A lysine stands beside a patch of valine and leucine side chains on the strands of human mucin-6 (MUC6), the target here. All structures and outcomes that follow come from computational prediction, not from measurement.

Target sequence: GHCSLEGGSFVTTFDARPYRFHGTCTYILLQSPQLPEDGALMAVYDKSGVSHSETSLVAVVYLSRQDKIVISQDEVVTNNGEAKWLPYKTRNITVFRQTSTHLQMATSFGLELVVQLRPIFQAYVTVGPQFRGQTRGLCGNFNGDTTDDFTTSMGIAEGTASLFVDSWRAGNCPAALERETDPCS

Starting binder sequence: DTLRKLARVLYWLAVVLMWEAERAFEAGNFEEAFRLAEEAGELIEYAIKWAEEAIKEGDTDPETEELLKEAEKLAKEVERFIAKVAEEL

Folding the sequences together gives this model.
């Protein structure tokens, strides 16, 4: 299964359903019982810096009971807040520079993340077949049916991306960051 | 600006962990609440470190000072929460 975060805010789900959203928050990209230690993959979006309402991916986070791996658009990789030299290896996870423009996080549990650093910060998530029908979040449910990929955190299938995306916010997002996109007084 | 953006991500992650810690506390899972809060505090310490380093490196963006203040505020809230959870252990 393949999920991609491309351009400013374009997402394509594991079932190949494309959508776009704008937001300045941390979002749950992928949750699954196949991820050990309550693992989740999260995506952090912020203003894109054109002084407009556009937002873009600024970090991808793998969160579990064991690891808090942050891969930022500025090429810094941390675990539990501490900056790490690449290649960086834990028991189940290896983060390394795949090319001069790409980083890869490989895992023993069937999750692979490739992050494009330049020219635009983008992410590509690959999961093994054991994840089929067992995913939740912005990457959809991986059940082969695009009509219910917009299933909210409450389990409701929505017809629009905005309600679906808003349901997958993690934590309390700072309201001030969301309002800086309005140039009118 | 690199260090400010990293600090912001770590701060947001700490907020997520504290939200999880509060839910664990409400559910009576006090060991889980304690662990999550300690992890949040660790991330906040790094967020503060990187924000301060950004300022030392010449970051004059007012958002960096605001982030530092918010992170210091959250650190105190985490300390109070840890003390509260410890009473239940």
């Amino acid at each position: 299964g393949h999920c991609s975060l491309e351009g400013g805010s374009f997402v394509t789900t594991f079932d190949a359903r494309p959508y776009r959203f704008h937001g300045t928050c941390t979002y749950i990209l992928l949750q699954s019982p196949q991820l050990p230690e309550d693992g989740a993959l999260m995506a952090v979006y912020d203003k894109s810096g054109v002084s407009h309402s556009e937002t873009s991916l600024v970090a991808v986070v793998y969160l579990s009971r064991q690891d808090k791996i942050v891969i930022s658009q500025d090429e810094v990789v941390t675990n539990n807040g501490e900056a790490k030299w690449l290649p960086y290896k834990t028991r189940n996870i290896t983060v390394f520079r795949q090319t001069s423009t790409h980083l890869q996080m490989a895992t023993s549990f069937g999750l692979e993340l490739v992050v494009q650093l330049r020219p635009i910060f983008q992410a590509y998530v690959t999961v093994g077949p054991q994840f089929r029908g067992q995913t939740r979040g912005l990457c959809g449910n991986f059940n082969g049916d695009t009509t219910d990929d917009f299933t909210t955190s409450m389990g409701i299938a929505e017809g629009t991306a905005s309600l679906f995306v808003d349901s997958w916010r993690a934590g309390n997002c700072p309201a001030a960051l969301e309002r800086e996109t309005d140039p009118c007084s | 600006d690199t260090l400010r953006k990293l600090a912001r991500v770590l701060y947001w992650l700490a907020v997520v962990l504290m939200w999880e810690a509060e839910r664990a506390f409400e559910a009576g899972n006090f060991e889980e609440a304690f662990r999550l809060a300690e992890e949040a505090g660790e991330l906040i310490e790094y967020a503060i470190k990187w924000a301060e380093e950004a300022i030392k490196e010449g970051d004059t963006d007012p958002e960096t000072e605001e982030l530092l203040k918010e992170a210091e505020k959250l650190a105190k809230e985490v300390e109070r929460f840890i003390a509260k959870v410890a009473e239940e252990l």

That lysine is target K68. The 89-residue helical binder begins with its first helix across the patch and its second near target R65, K68 and the N80–E82 loop. Each step mutates the working design, meaning the best binder so far, and is judged against it.

Suppose someone swaps in L13→F/W50→L. In helix 1, L13 rests against target V61 and L63, while W50 in helix 2 hydrogen-bonds to the backbone of target G81. Would that be an upgrade for binding?

Prediction: No, more of a wash, so neither mutation is kept. The binder shifts, F13 meets target K68, N80 and G81, and L50 has no lasting partner. Contacts gained and lost along helix 1 may offset each other.

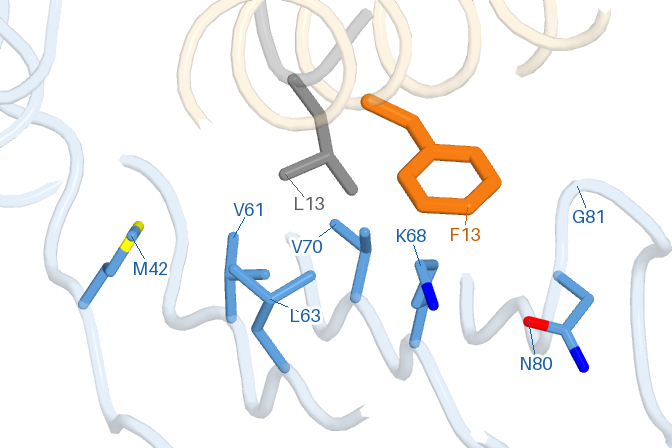
L13→F near target M42, V61, L63, K68, V70, N80 and G81, with the old side chain gray, the new orange and target residues blue. These views use one predicted model apiece and draw its polar contacts as dashes; the text counts only contacts that most of the models share.

Is R8→Q, which replaces a helix 1 arginine salt-bridged to target D46, neutral as far as binding goes?

Prediction: No, it is highly beneficial, and Q8 enters the working design. The glutamine makes no stable contact, so the contacts leave this gain unexplained.

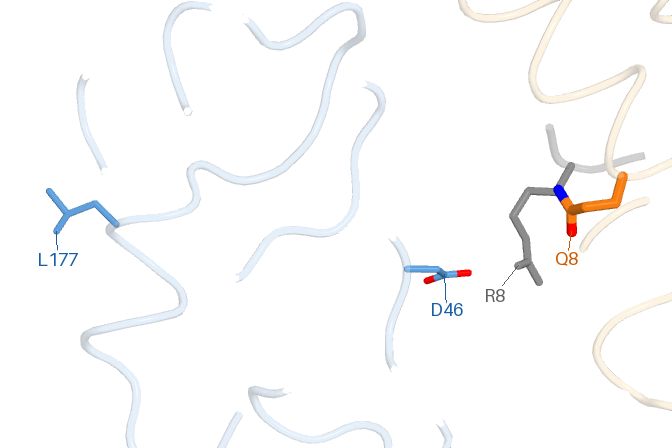
R8→Q beside target D46 and L177.

Binder Q8, R23 and W50 now lack lasting target contacts. Is Q8→R/R23→Y/W50→L expected to keep, gain or lose binding?

Prediction: Likely to gain a little, and all three mutations carry forward. None of the new residues engages the target, and binder E39 loses its salt bridge to target K68, so the cause is unclear. Arginine at position 8 is apparently not harmful in every setting.

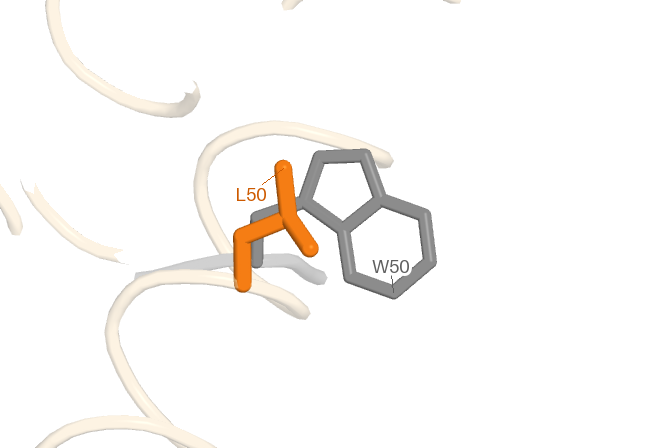
W50→L, with no target residue near enough to draw.

In helix 1, V15 grazes target G171 and N172, while T2 and Y23 have no regular partners. Is T2→R/V15→S/Y23→R better, worse or the same for binding?

Prediction: Far worse, and the working design stands. R2 forms a salt bridge with target E75 and S15 hydrogen-bonds to the backbone of target N172. However, the binder shifts, and its V9 leaves target V76 and T78 for V77. The new polar links may not repay the disturbed packing.

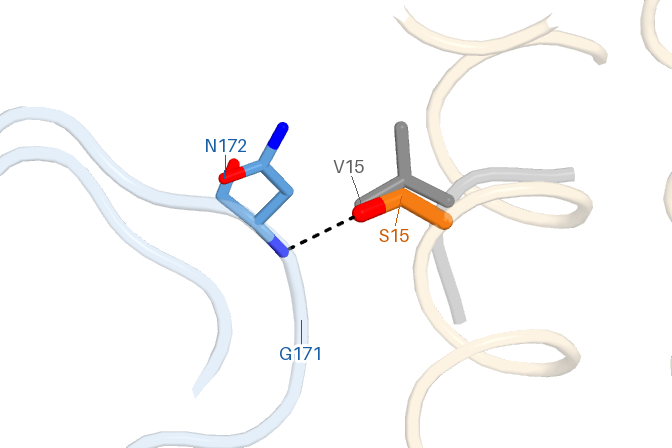
V15→S beside target G171 and N172.

Early in helix 1, L6 only brushes target V76 and T78, and farther along Y23 remains unengaged. Does L6→F/Y23→R show enhanced affinity?

Prediction: Yes, slightly enhanced, and both mutations are kept. F6 lies against target T78 and A83, binder L13 picks up target V70, and R23 finds no partner. The larger ring plausibly reaches more surface, though this step cannot separate the two mutations.

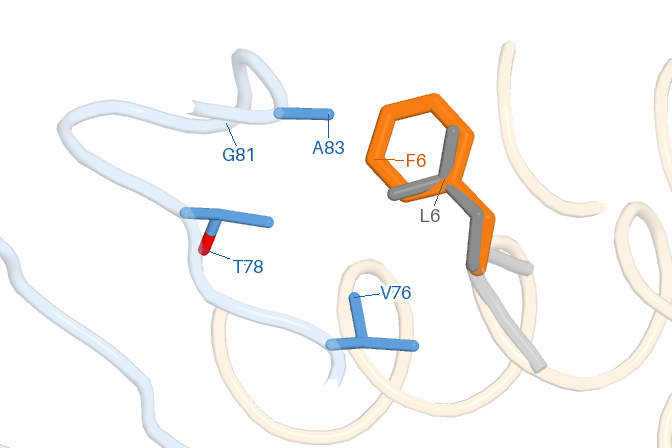
L6→F near target V76, T78, G81 and A83.

What does F6→L/L50→R do to affinity, given that F6 sits on target T78 and A83 and L50 has no stable contact?

Prediction: Lowers it sharply, so the pair is dropped. L6 only skims target V76 and T78, R50 makes no lasting contact, and binder W19 loses target M42. Reduced packing at both ends of helix 1 may contribute.

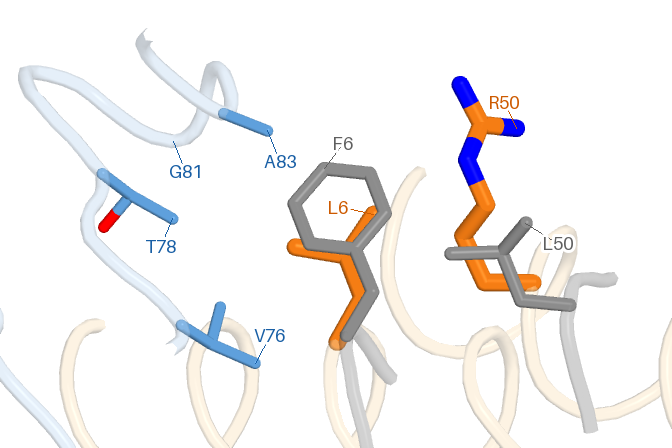
F6→L/L50→R with target V76, T78, G81 and A83.

Suppose the swap is F6→L/V9→L, replacing that same ring along with the helix 1 valine nestled against target V70, V76 and T78. Would binding get an upgrade?

Prediction: No, a large downgrade, and nothing is kept. L9 touches target V70 and S72 but loses V76 and T78, which binder L6 only grazes. Leucine may be too long to sit where valine fits.

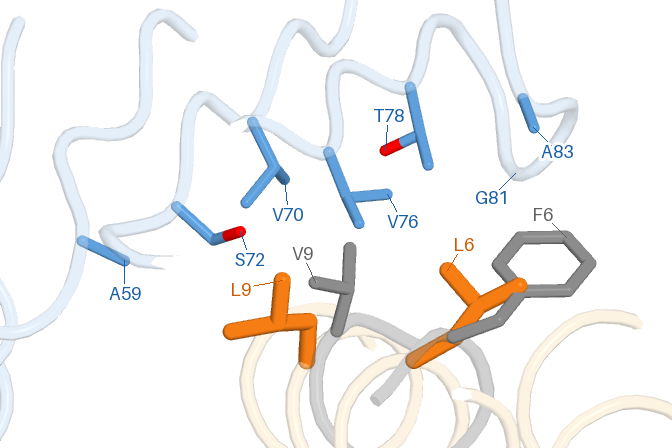
V9→L/F6→L among target A59, V70, S72, V76, T78, G81 and A83.

Late in helix 1, W19 spreads over target I28, M42, A170 and G171, while F6 still covers target T78 and A83. Is F6→L/W19→F neutral for binding?

Prediction: Yes, about neutral, leaving the working design unchanged. F19 retains target I28 and A170, so a smaller aromatic ring may suffice, and L6 again makes glancing contact. Since losing F6 is tolerated here, suspicion for the previous two losses shifts toward R50 and L9.

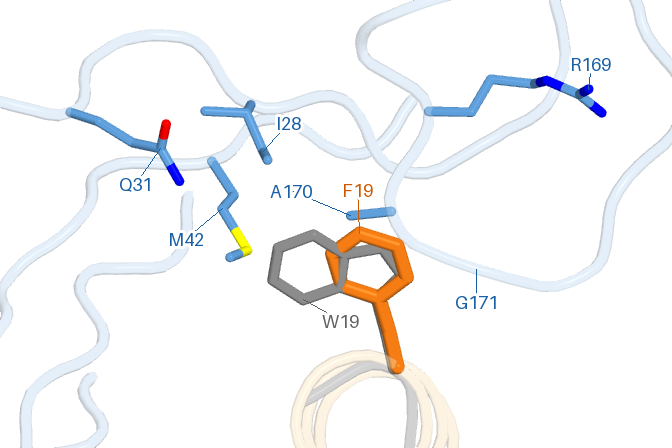
W19→F near target I28, Q31, M42, R169, A170 and G171.

Is F6→L/A24→Y better, worse or the same for binding? It takes the ring off target T78 and A83 and enlarges a helix 1 alanine that has no target partner.

Prediction: Better, and this becomes the working design. Y24 lightly touches target D38, L6 skims target V76, T78 and A83, and binder E20 loses target L63. Tyrosine may extend the edge of the interface, but such faint contacts explain little.

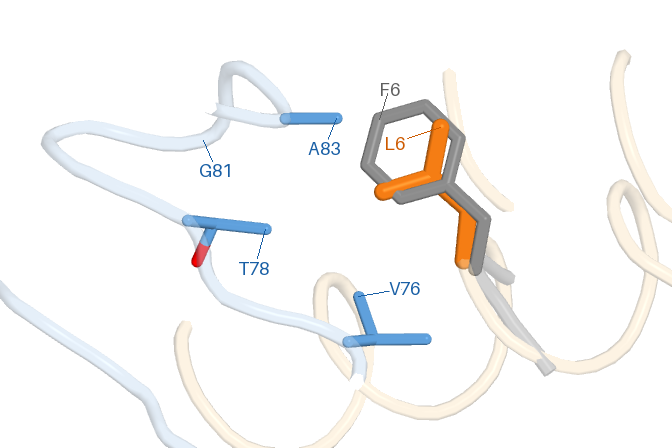
F6→L beside target V76, T78, G81 and A83.

Binder R23 has no regular partner, and its neighbor Y24 grazes target D38. Does R23→K/Y24→A show enhanced affinity?

Prediction: No, diminished, so R23 and Y24 stay. K23 brushes target Q31, and A24 loses touch. Binder E20 regains target L63, while target R65 forms a salt bridge with binder E32 but also lies near binder R35. That pairing of positive charges, or the missing tyrosine, may contribute to the loss.

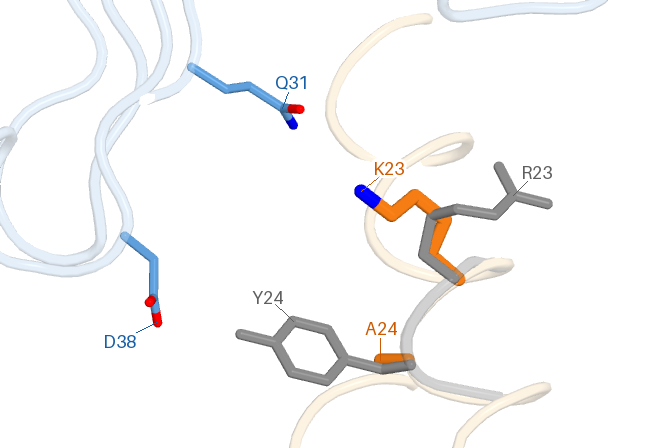
Y24→A/R23→K near target Q31 and D38.

What does V9→T/Y24→A do to affinity, with V9 seated on target V70, V76 and T78 and Y24 just reaching target D38?

Prediction: Lowers it greatly, and both are discarded. A24 is unengaged, while T9 keeps the same neighbors as valine. Threonine has a similar shape but replaces a methyl with a hydroxyl, which is probably costly to bury against this largely nonpolar patch.

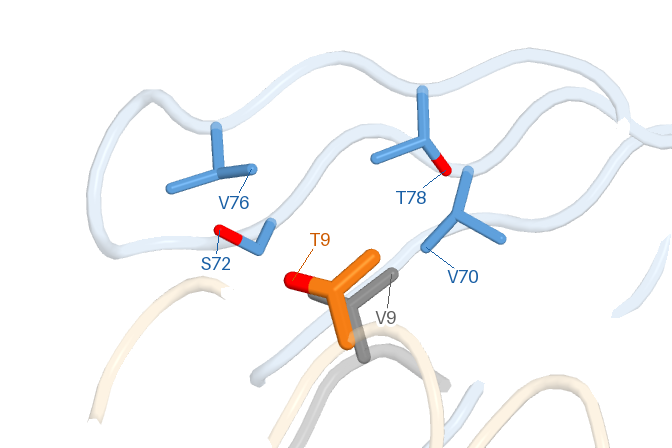
V9→T among target V70, S72, V76 and T78.

Suppose L13→I/Y24→A goes in, where L13 leans on target K68 and V70 and Y24 skims target D38. Would that upgrade binding?

Prediction: No, a steep downgrade, so the working design holds. I13 keeps target V70 but loses K68, A24 has no partner, and the binder shifts. Isoleucine branches closer to the backbone and may reach the nonpolar stem of the lysine less well.

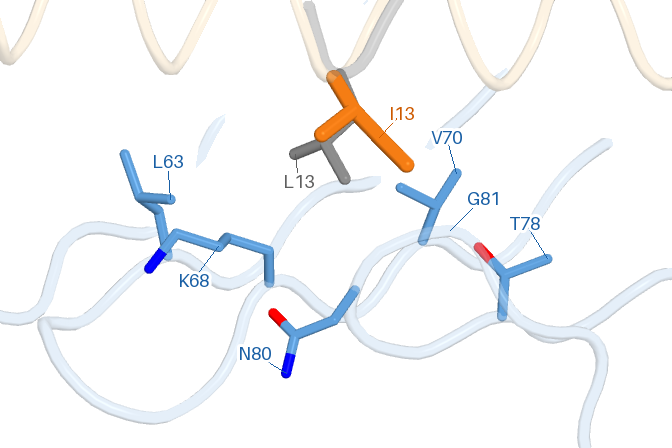
L13→I near target L63, K68, V70, T78, N80 and G81.

Is Y24→A/K49→E neutral for binding? Y24 has its light contact with target D38, and K49 in helix 2 has no lasting one.

Prediction: Yes, roughly neutral, and it is not adopted. Neither new residue engages the target; binder E20 gains target L63 and binder W19 loses target M42. Unless E49 compensates, removing Y24 costs little, which points toward T9 and I13 in the two preceding losses.

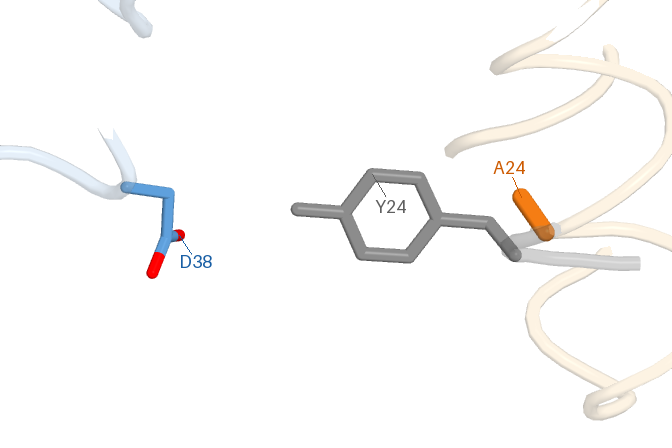
Y24→A beside target D38.

At the start of helix 1, T2 has no stable target contact. Is T2→R alone expected to keep, gain or lose binding?

Prediction: Likely to keep it, and T2 stays. R2 finds no partner. Binder E70 forms a salt bridge with target R179 and binder K73 meets target E178, perhaps balancing binder L13's lost contact with target K68.

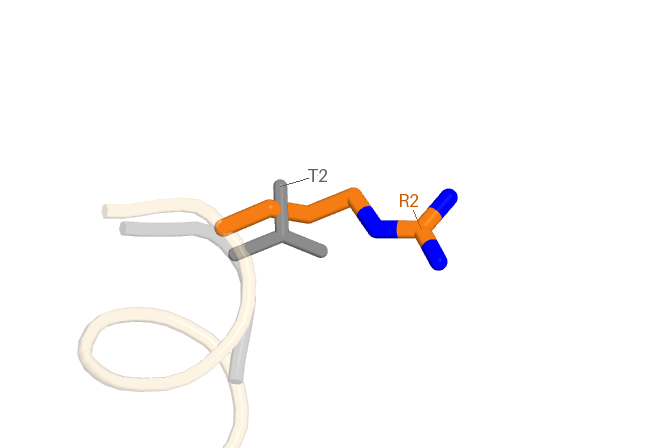
T2→R, with no target residue close enough to show.

In helix 2, Y46 brushes target G81, while R8 in helix 1 and E70 in helix 3 lack regular partners. Is R8→K/Y46→R/E70→K better, worse or the same for binding?

Prediction: Slightly better, and all three are kept. K8 forms a salt bridge with target D74. R46 forms another with target E82 and hydrogen-bonds to the backbone of target G81, while K70 stays unengaged. Positive side chains plausibly suit these acidic loops, though no single mutation can be credited.

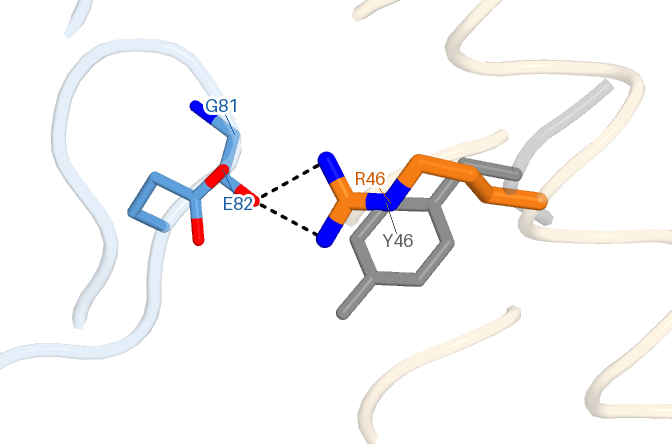
Y46→R beside target G81 and E82.

This last working design is the best overall. It differs from the start by R8→K/A24→Y/Y46→R/W50→L/E70→K and is predicted to bind far better, with a confidently modelled interface.

Final binder sequence: DTLRKLAKVLYWLAVVLMWEAERYFEAGNFEEAFRLAEEAGELIERAIKLAEEAIKEGDTDPETEELLKKAEKLAKEVERFIAKVAEEL

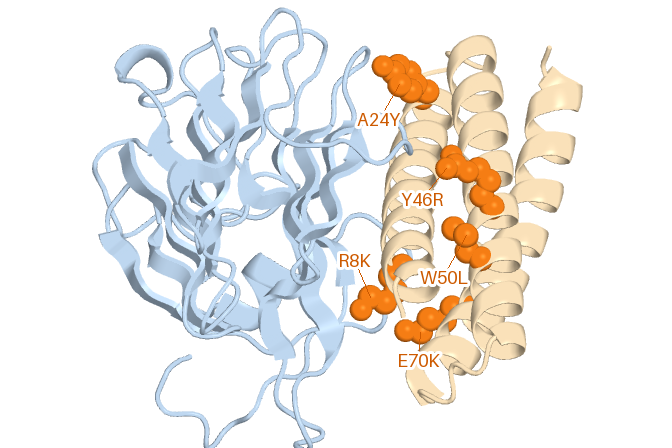
The final complex, with the target pale blue, the binder pale orange and side chains that differ from the start as orange spheres.

The predictions favor a nonpolar face on helix 1 laid across the target's strands. Fit appears most demanding at binder V9, small and nonpolar against target V70, V76 and T78, and at binder L13, against target K68 and V70. Binder L10, W12, V16 and L17 fill out that face, although none is varied here. An aromatic ring at position 19 covers target I28 and A170, with phenylalanine apparently tolerated in place of tryptophan. At the rim, the favored design places positive side chains at 8 and 46 opposite target D74 and E82, and a tyrosine at 24 near target D38.

The predictions argue against a longer or more polar residue at 9, isoleucine at 13, and possibly serine at 15 or arginine at 50, though each appears only alongside other mutations. They suggest adding polar contacts at the edges only where the central nonpolar packing stays in place.